The target is bL17, a protein of the large subunit of the bacterial ribosome. Its site combines a mostly helical patch with a neighboring strand and several basic side chains, and the binder is a nanobody (VHH).

Target sequence: MRHRNTTKTLGRSKSAREAVLRDLATSIVVYEKIKTTEVKAKTVCPIVEKLITKAKAGDLTARRQLLSYFATEQPVNKLMEVLGPRYKSRNGGYTRIVKIGPRLGDGAPVVQIELV

Starting nanobody: QVQLVETGGGLVQPGGSLRLSCTASGFLFRYSDMNWVRQAPGKGLEWLSGILAHRGRTYYADSVKGRFTISRDNAKNTLYLQMNSLQPDDTAVYFCAKSEGYDADSPNPFGPLAYWGQGTQVTVSS

All structures and outcomes here are computed rather than measured, so every verdict on binding is a prediction from a modeled interface. Numbering runs sequentially along each chain and follows no antibody scheme.

At the start, CDR1 and CDR2 lie around target Y31, Q74 and K78, while CDR3 follows the target strand from K33 to T37. Both chains have a Y31. Edits always refer to the binder, and each step is made on and compared with the parent sequence, the best design so far.

Step 1 combines R30S, A53L and Y102I, one edit in each CDR, and is predicted to be very harmful. In the parent sequence, binder R30 forms a salt bridge with target E81, A53 rests against target Y31, and Y102 packs against target S27, Y31 and I34. The variant cannot be placed reliably on the target, and no single edit can be blamed.

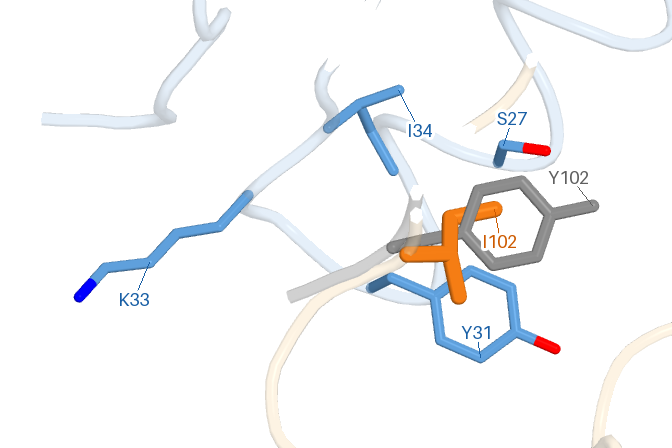
Y102I is shown with the old side chain in gray, the new one in orange, and target S27, Y31, K33 and I34 in blue. These views use one predicted model apiece and draw its polar contacts as dashes; the text follows the consensus of the predictions, so the two can differ.

In step 2, Y31R, H54Y and D103W together are predicted to do severe harm. Beforehand, binder Y31 lies against target Q74 and K78, H54 against target T26 and Q74, and D103 against target K35. No dependable complex emerges afterward, so the effect of each replacement is unknown.

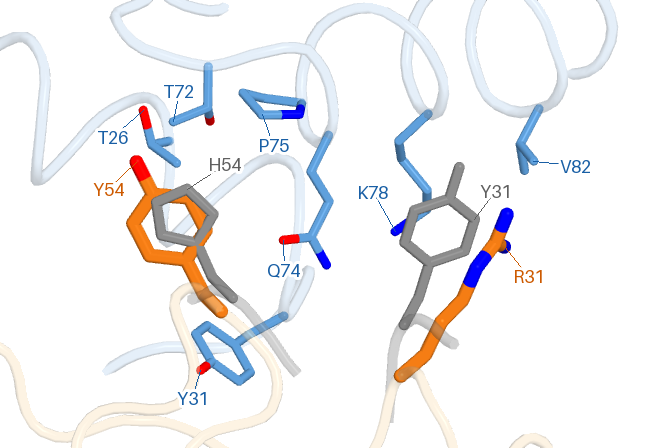
Binder edits H54Y and Y31R appear with target T26, Y31, T72, Q74 and K78.

Step 3 makes H54Y, R55M and R57K in CDR2, a set predicted to be helpful. Y54 keeps the histidine's hydrogen bonds to target Y31 and T72, and extends its packing from T26 and Q74 to V30, Y31 and T72 as well. M55 only grazes target T72 and Q74, where R55 leaned on T72, and position 57 has no lasting contact either way. The larger ring plausibly fills the patch better, although its share is not isolated. All three edits enter the parent sequence.

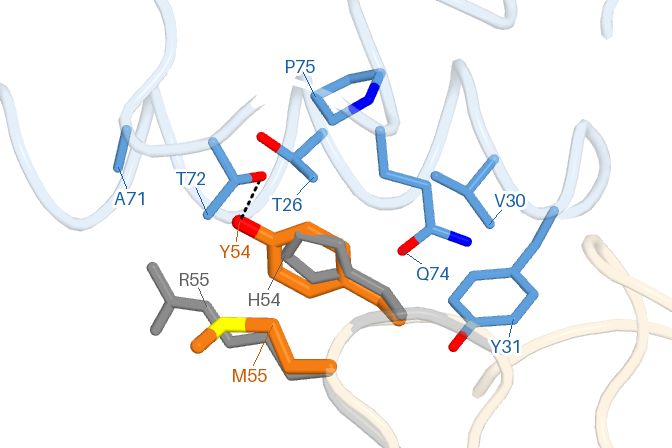
H54Y and R55M are drawn beside target T26, V30, Y31, T72 and Q74.

Y102W, in CDR3, is step 4 and is predicted to be strongly harmful. The tyrosine sits against target S27, Y31 and I34 while its backbone pairs with that of target K33 and K35. With tryptophan, the model finds no convincing binding arrangement. The bulkier indole may not fit while the backbones stay paired.

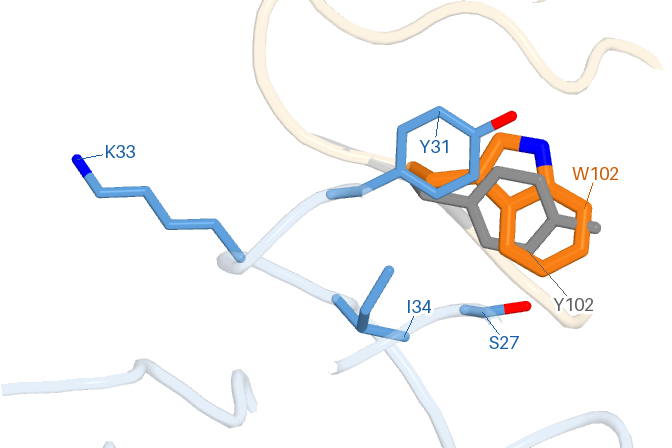
Y102W is seen with target S27, Y31, K33 and I34.

Step 5, Y31F in CDR1, is predicted to be harmful. Phenylalanine preserves the packing against target Q74 and K78, but the hydrogen bond to the K78 backbone is gone. Since the two side chains differ only by a hydroxyl, that bond is the likely source of the difference.

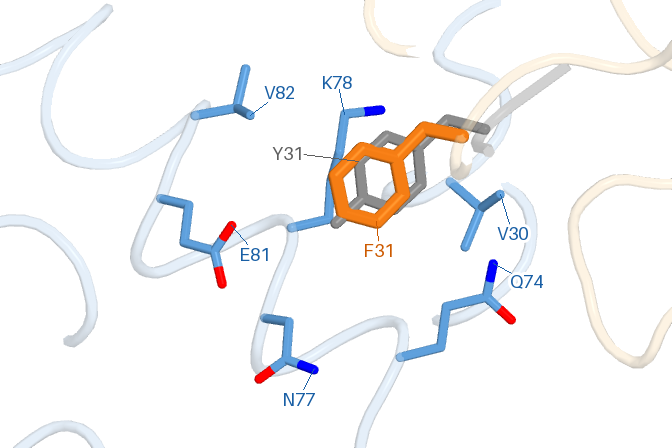
Binder Y31F is shown among target V30, Q74, N77, K78, E81 and V82.

For step 6, D105Y in CDR3, the prediction is substantial harm. The aspartate hydrogen-bonds to target T36 and forms salt bridges with target K40 and R103. Tyrosine packs against all three and T37, and hydrogen-bonds to K40, but has no charge to offer. Binder Y54 also loses its packing against target T72. Added surface seems a poor substitute for a carboxylate between two basic residues.

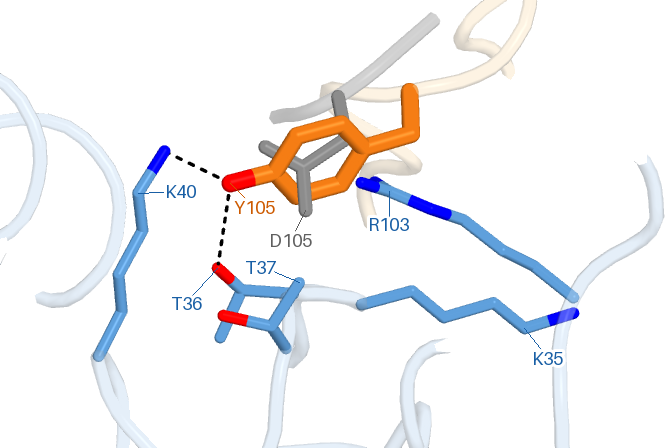
D105Y appears beside target K35, T36, T37, K40 and R103.

Step 7 tries D105F, which is also predicted to be very harmful. The ring lies against target K35, T36, R103 and V110, without the aspartate's hydrogen bond or salt bridges. Elsewhere, binder Y31 gains contacts with target E81 and V82, Y54 loses its backbone bond to target Y31 and its packing against T72, and Y102 comes off target S27. The lost negative charge is the probable cause common to both aromatic edits.

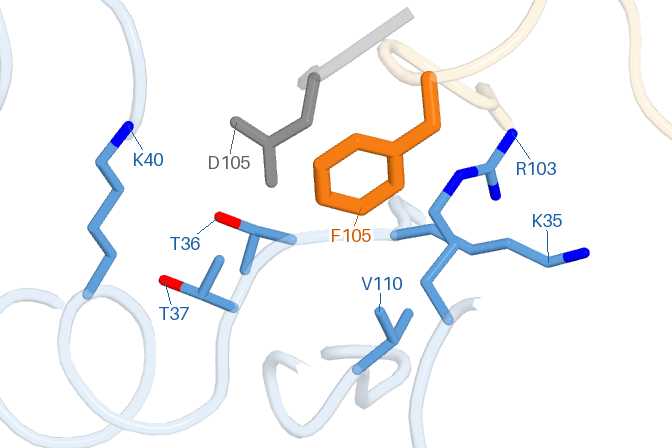
D105F is drawn with target K35, T36, K40, R103 and V110.

Y31Q, A53M and Y102W make up step 8, and are predicted to be highly harmful. They replace two interface tyrosines and enlarge A53, whose backbone hydrogen-bonds to target Q74 in the parent sequence. The resulting complex is too uncertain to read. Y102W was damaging alone and may be enough to explain this, leaving the other two edits unresolved.

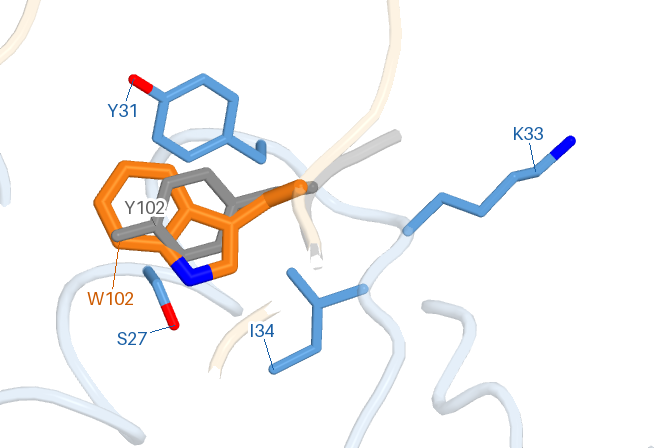
The Y102W edit is pictured near target S27, Y31, K33 and I34.

In step 9, M55G in CDR2 is predicted to be markedly harmful. Methionine only brushes target T72 and Q74, and glycine still brushes Q74, so the direct contacts explain little. Neighboring binder Y54 does lose its packing against target T72, which suggests that a flexible glycine may unsettle the loop.

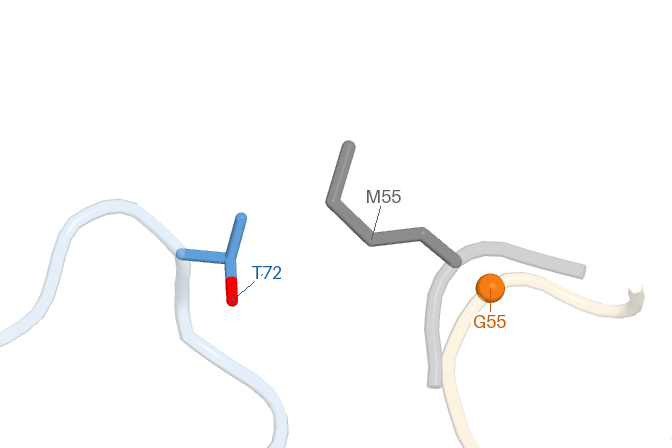
M55G is shown next to target T72.

Step 10 brings together D33H, Y54L and Y102E, with great harm predicted. H33 still lies against target Y31 but lacks the aspartate's hydrogen bond to it. L54 retains only target Q74 from the tyrosine's broad set of partners, and binder A53 loses its backbone bond to that residue. E102 keeps the strand pairing and the packing against target Y31 and I34 and hydrogen-bonds to S27, while binder E100 gains contact with target K33. The losses around CDR1 and CDR2 may dominate, but the edits cannot be separated.

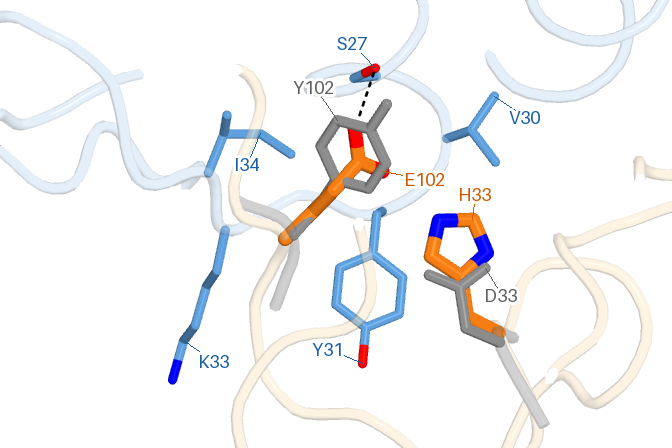
Y102E and D33H appear with target S27, V30, Y31, K33 and I34.

Step 11 is Y54N alone, and it is predicted to be very harmful. Asparagine keeps the backbone hydrogen bond and packing with target Y31, but gives up target T26, V30, T72 and Q74. It is probably too short to span this patch, and it finds no new partner in exchange.

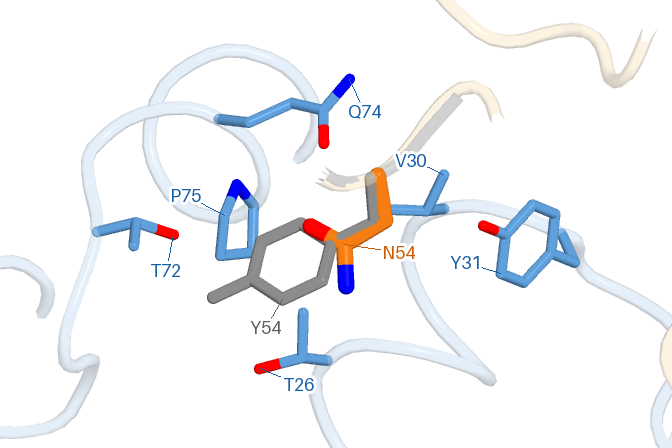
Y54N is drawn among target T26, V30, Y31, T72 and Q74.

R30Q in CDR1, step 12, is predicted to be helpful. The arginine's salt bridge with target E81 disappears, and the backbone of Q30 hydrogen-bonds to target Q74, a contact also seen in the starting design. Salt bridges exposed to water often contribute little, so a better-seated backbone may be worth more here. R30Q is carried into the parent sequence.

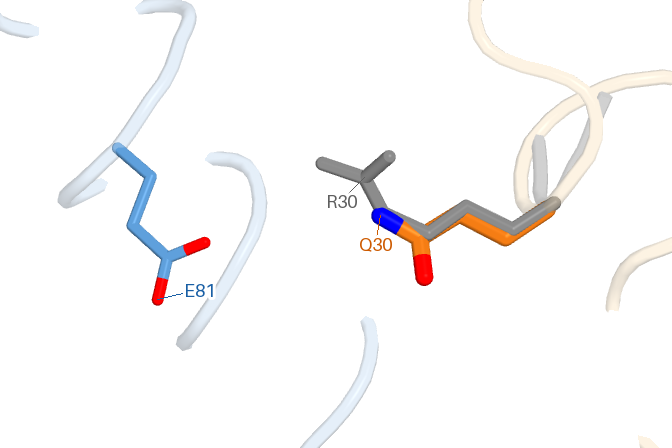
R30Q is pictured beside target E81.

Step 13, L28D in CDR1, is predicted to be harmless, leaving the design about level with the parent sequence. Leucine rests on target V82, whereas aspartate hardly reaches it. That hydrophobic contact therefore seems to matter little. With nothing gained, L28 stays.

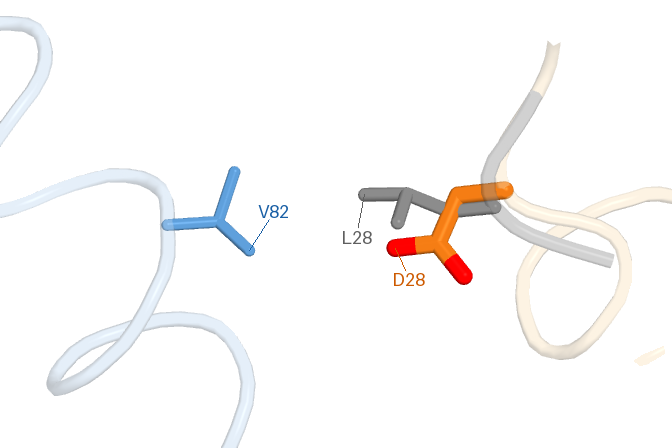
L28D is shown with target V82.

In step 14, A53N, G101D and A104L are jointly predicted to be severely harmful. All three enlarge small residues: A53 bonds through its backbone to target Q74, G101 skims target K33, and A104 pairs with the backbone of target K35. The variant has no trustworthy placement. Crowding where the binder's main chain runs close to the target is one possibility, though it cannot be assigned to a particular edit.

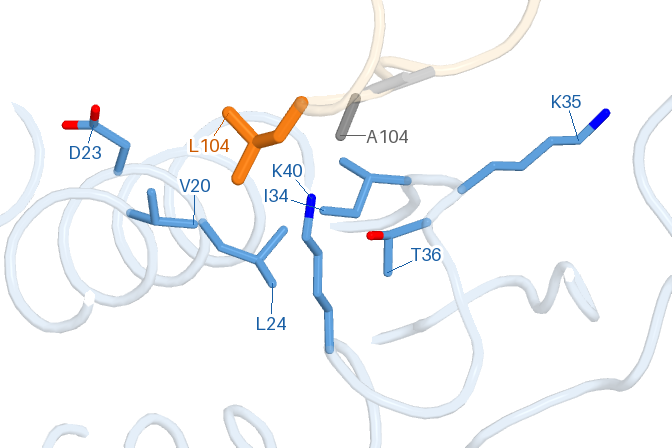
A104L appears among target V20, D23, L24, I34, K35, T36 and K40.

Step 15 makes Y54Q, an edit predicted to be roughly neutral. Glutamine loses the tyrosine's contacts with target T26, T72 and Q74, keeps those with target Y31, and adds a hydrogen bond to target S27. Binder Y31 also picks up target V30. Being one methylene longer than asparagine may let glutamine reach a partner that offsets the missing ring. The parent sequence keeps Y54.

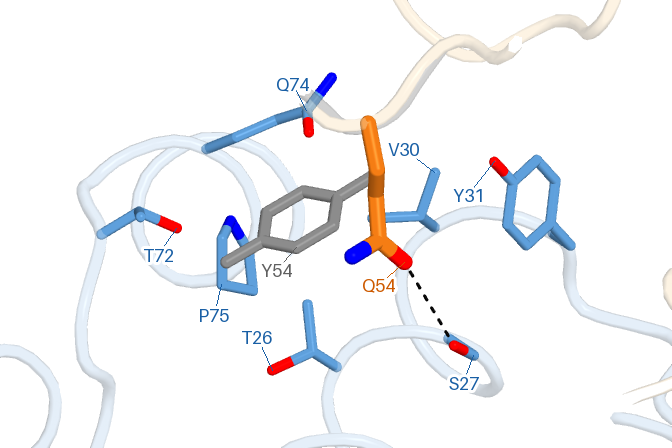
Y54Q is seen with target T26, S27, V30, Y31, T72 and Q74.

The edits of step 16, Y31R, D33N and Y54F, are predicted to be very harmful. In the parent sequence, these binder positions hydrogen-bond to the target's K78 backbone, Y31 and T72, respectively. Each edit alters or removes a polar group, but the modeled complex is too doubtful to show which bonds survive. As in step 2, Y31R comes with other edits, so its own effect is unknown.

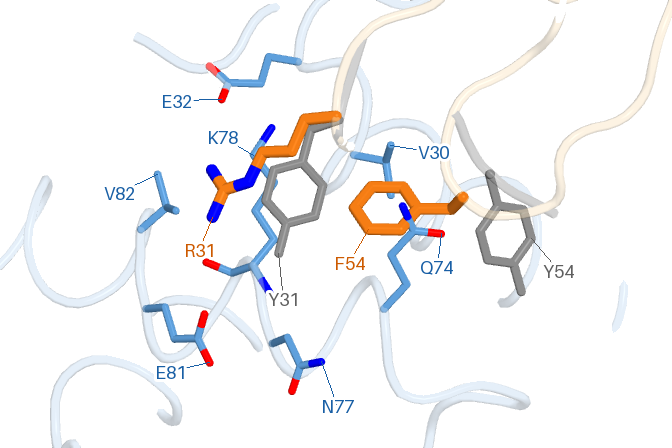
Y54F and Y31R, with the variant laid onto the earlier design's pose, are shown near target V30, Q74, K78 and E81.

Step 17, E100D in CDR3, is predicted to be helpful. Glutamate makes only glancing contact with target K33, while aspartate packs against it and forms a salt bridge. Binder Y31 also gains packing against target V30. The charge is unchanged, so the shorter side chain probably holds the carboxylate in a better position. E100D is kept.

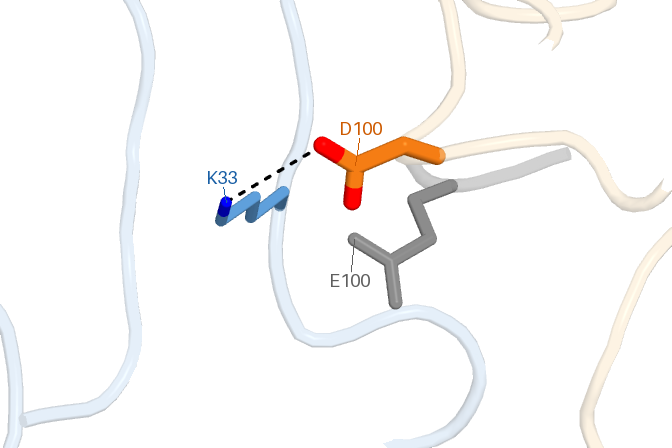
E100D is drawn beside target K33.

The best design overall carries R30Q, H54Y, R55M, R57K and E100D. It is predicted to be far better than the start, and its interface is modeled with confidence.

Final sequence: QVQLVETGGGLVQPGGSLRLSCTASGFLFQYSDMNWVRQAPGKGLEWLSGILAYMGKTYYADSVKGRFTISRDNAKNTLYLQMNSLQPDDTAVYFCAKSDGYDADSPNPFGPLAYWGQGTQVTVSS

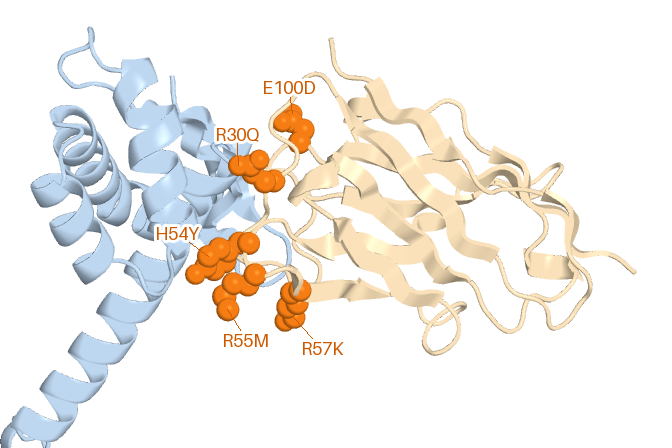
The whole final complex is shown with the target in pale blue, the binder in pale orange, and side chains that differ from the start as orange spheres.

Against this target, the predictions favor a CDR3 that pairs with the target strand through the backbones of binder residues 102 and 104, and meets the nearby basic residues with acids. Binder D105 suits target K40 and R103, and aspartate at binder 100 suits target K33 better than glutamate does. Tyrosine is the preferred residue among those tried at binder 102, where it lies against target S27, Y31 and I34.

On the helical patch, they favor tyrosine over phenylalanine at binder 31, and glutamine over arginine at 30. Binder 54 needs either the broad packing of tyrosine or the polar reach of glutamine. Binder D33 supplies a hydrogen bond to target Y31, although its value is not isolated, and binder 28 tolerates aspartate in place of leucine. The binder edits they disfavor most clearly are aromatic rings at 105, tryptophan at 102, asparagine at 54, glycine at 55, and the joint enlargement of the small residues at 53, 101 and 104.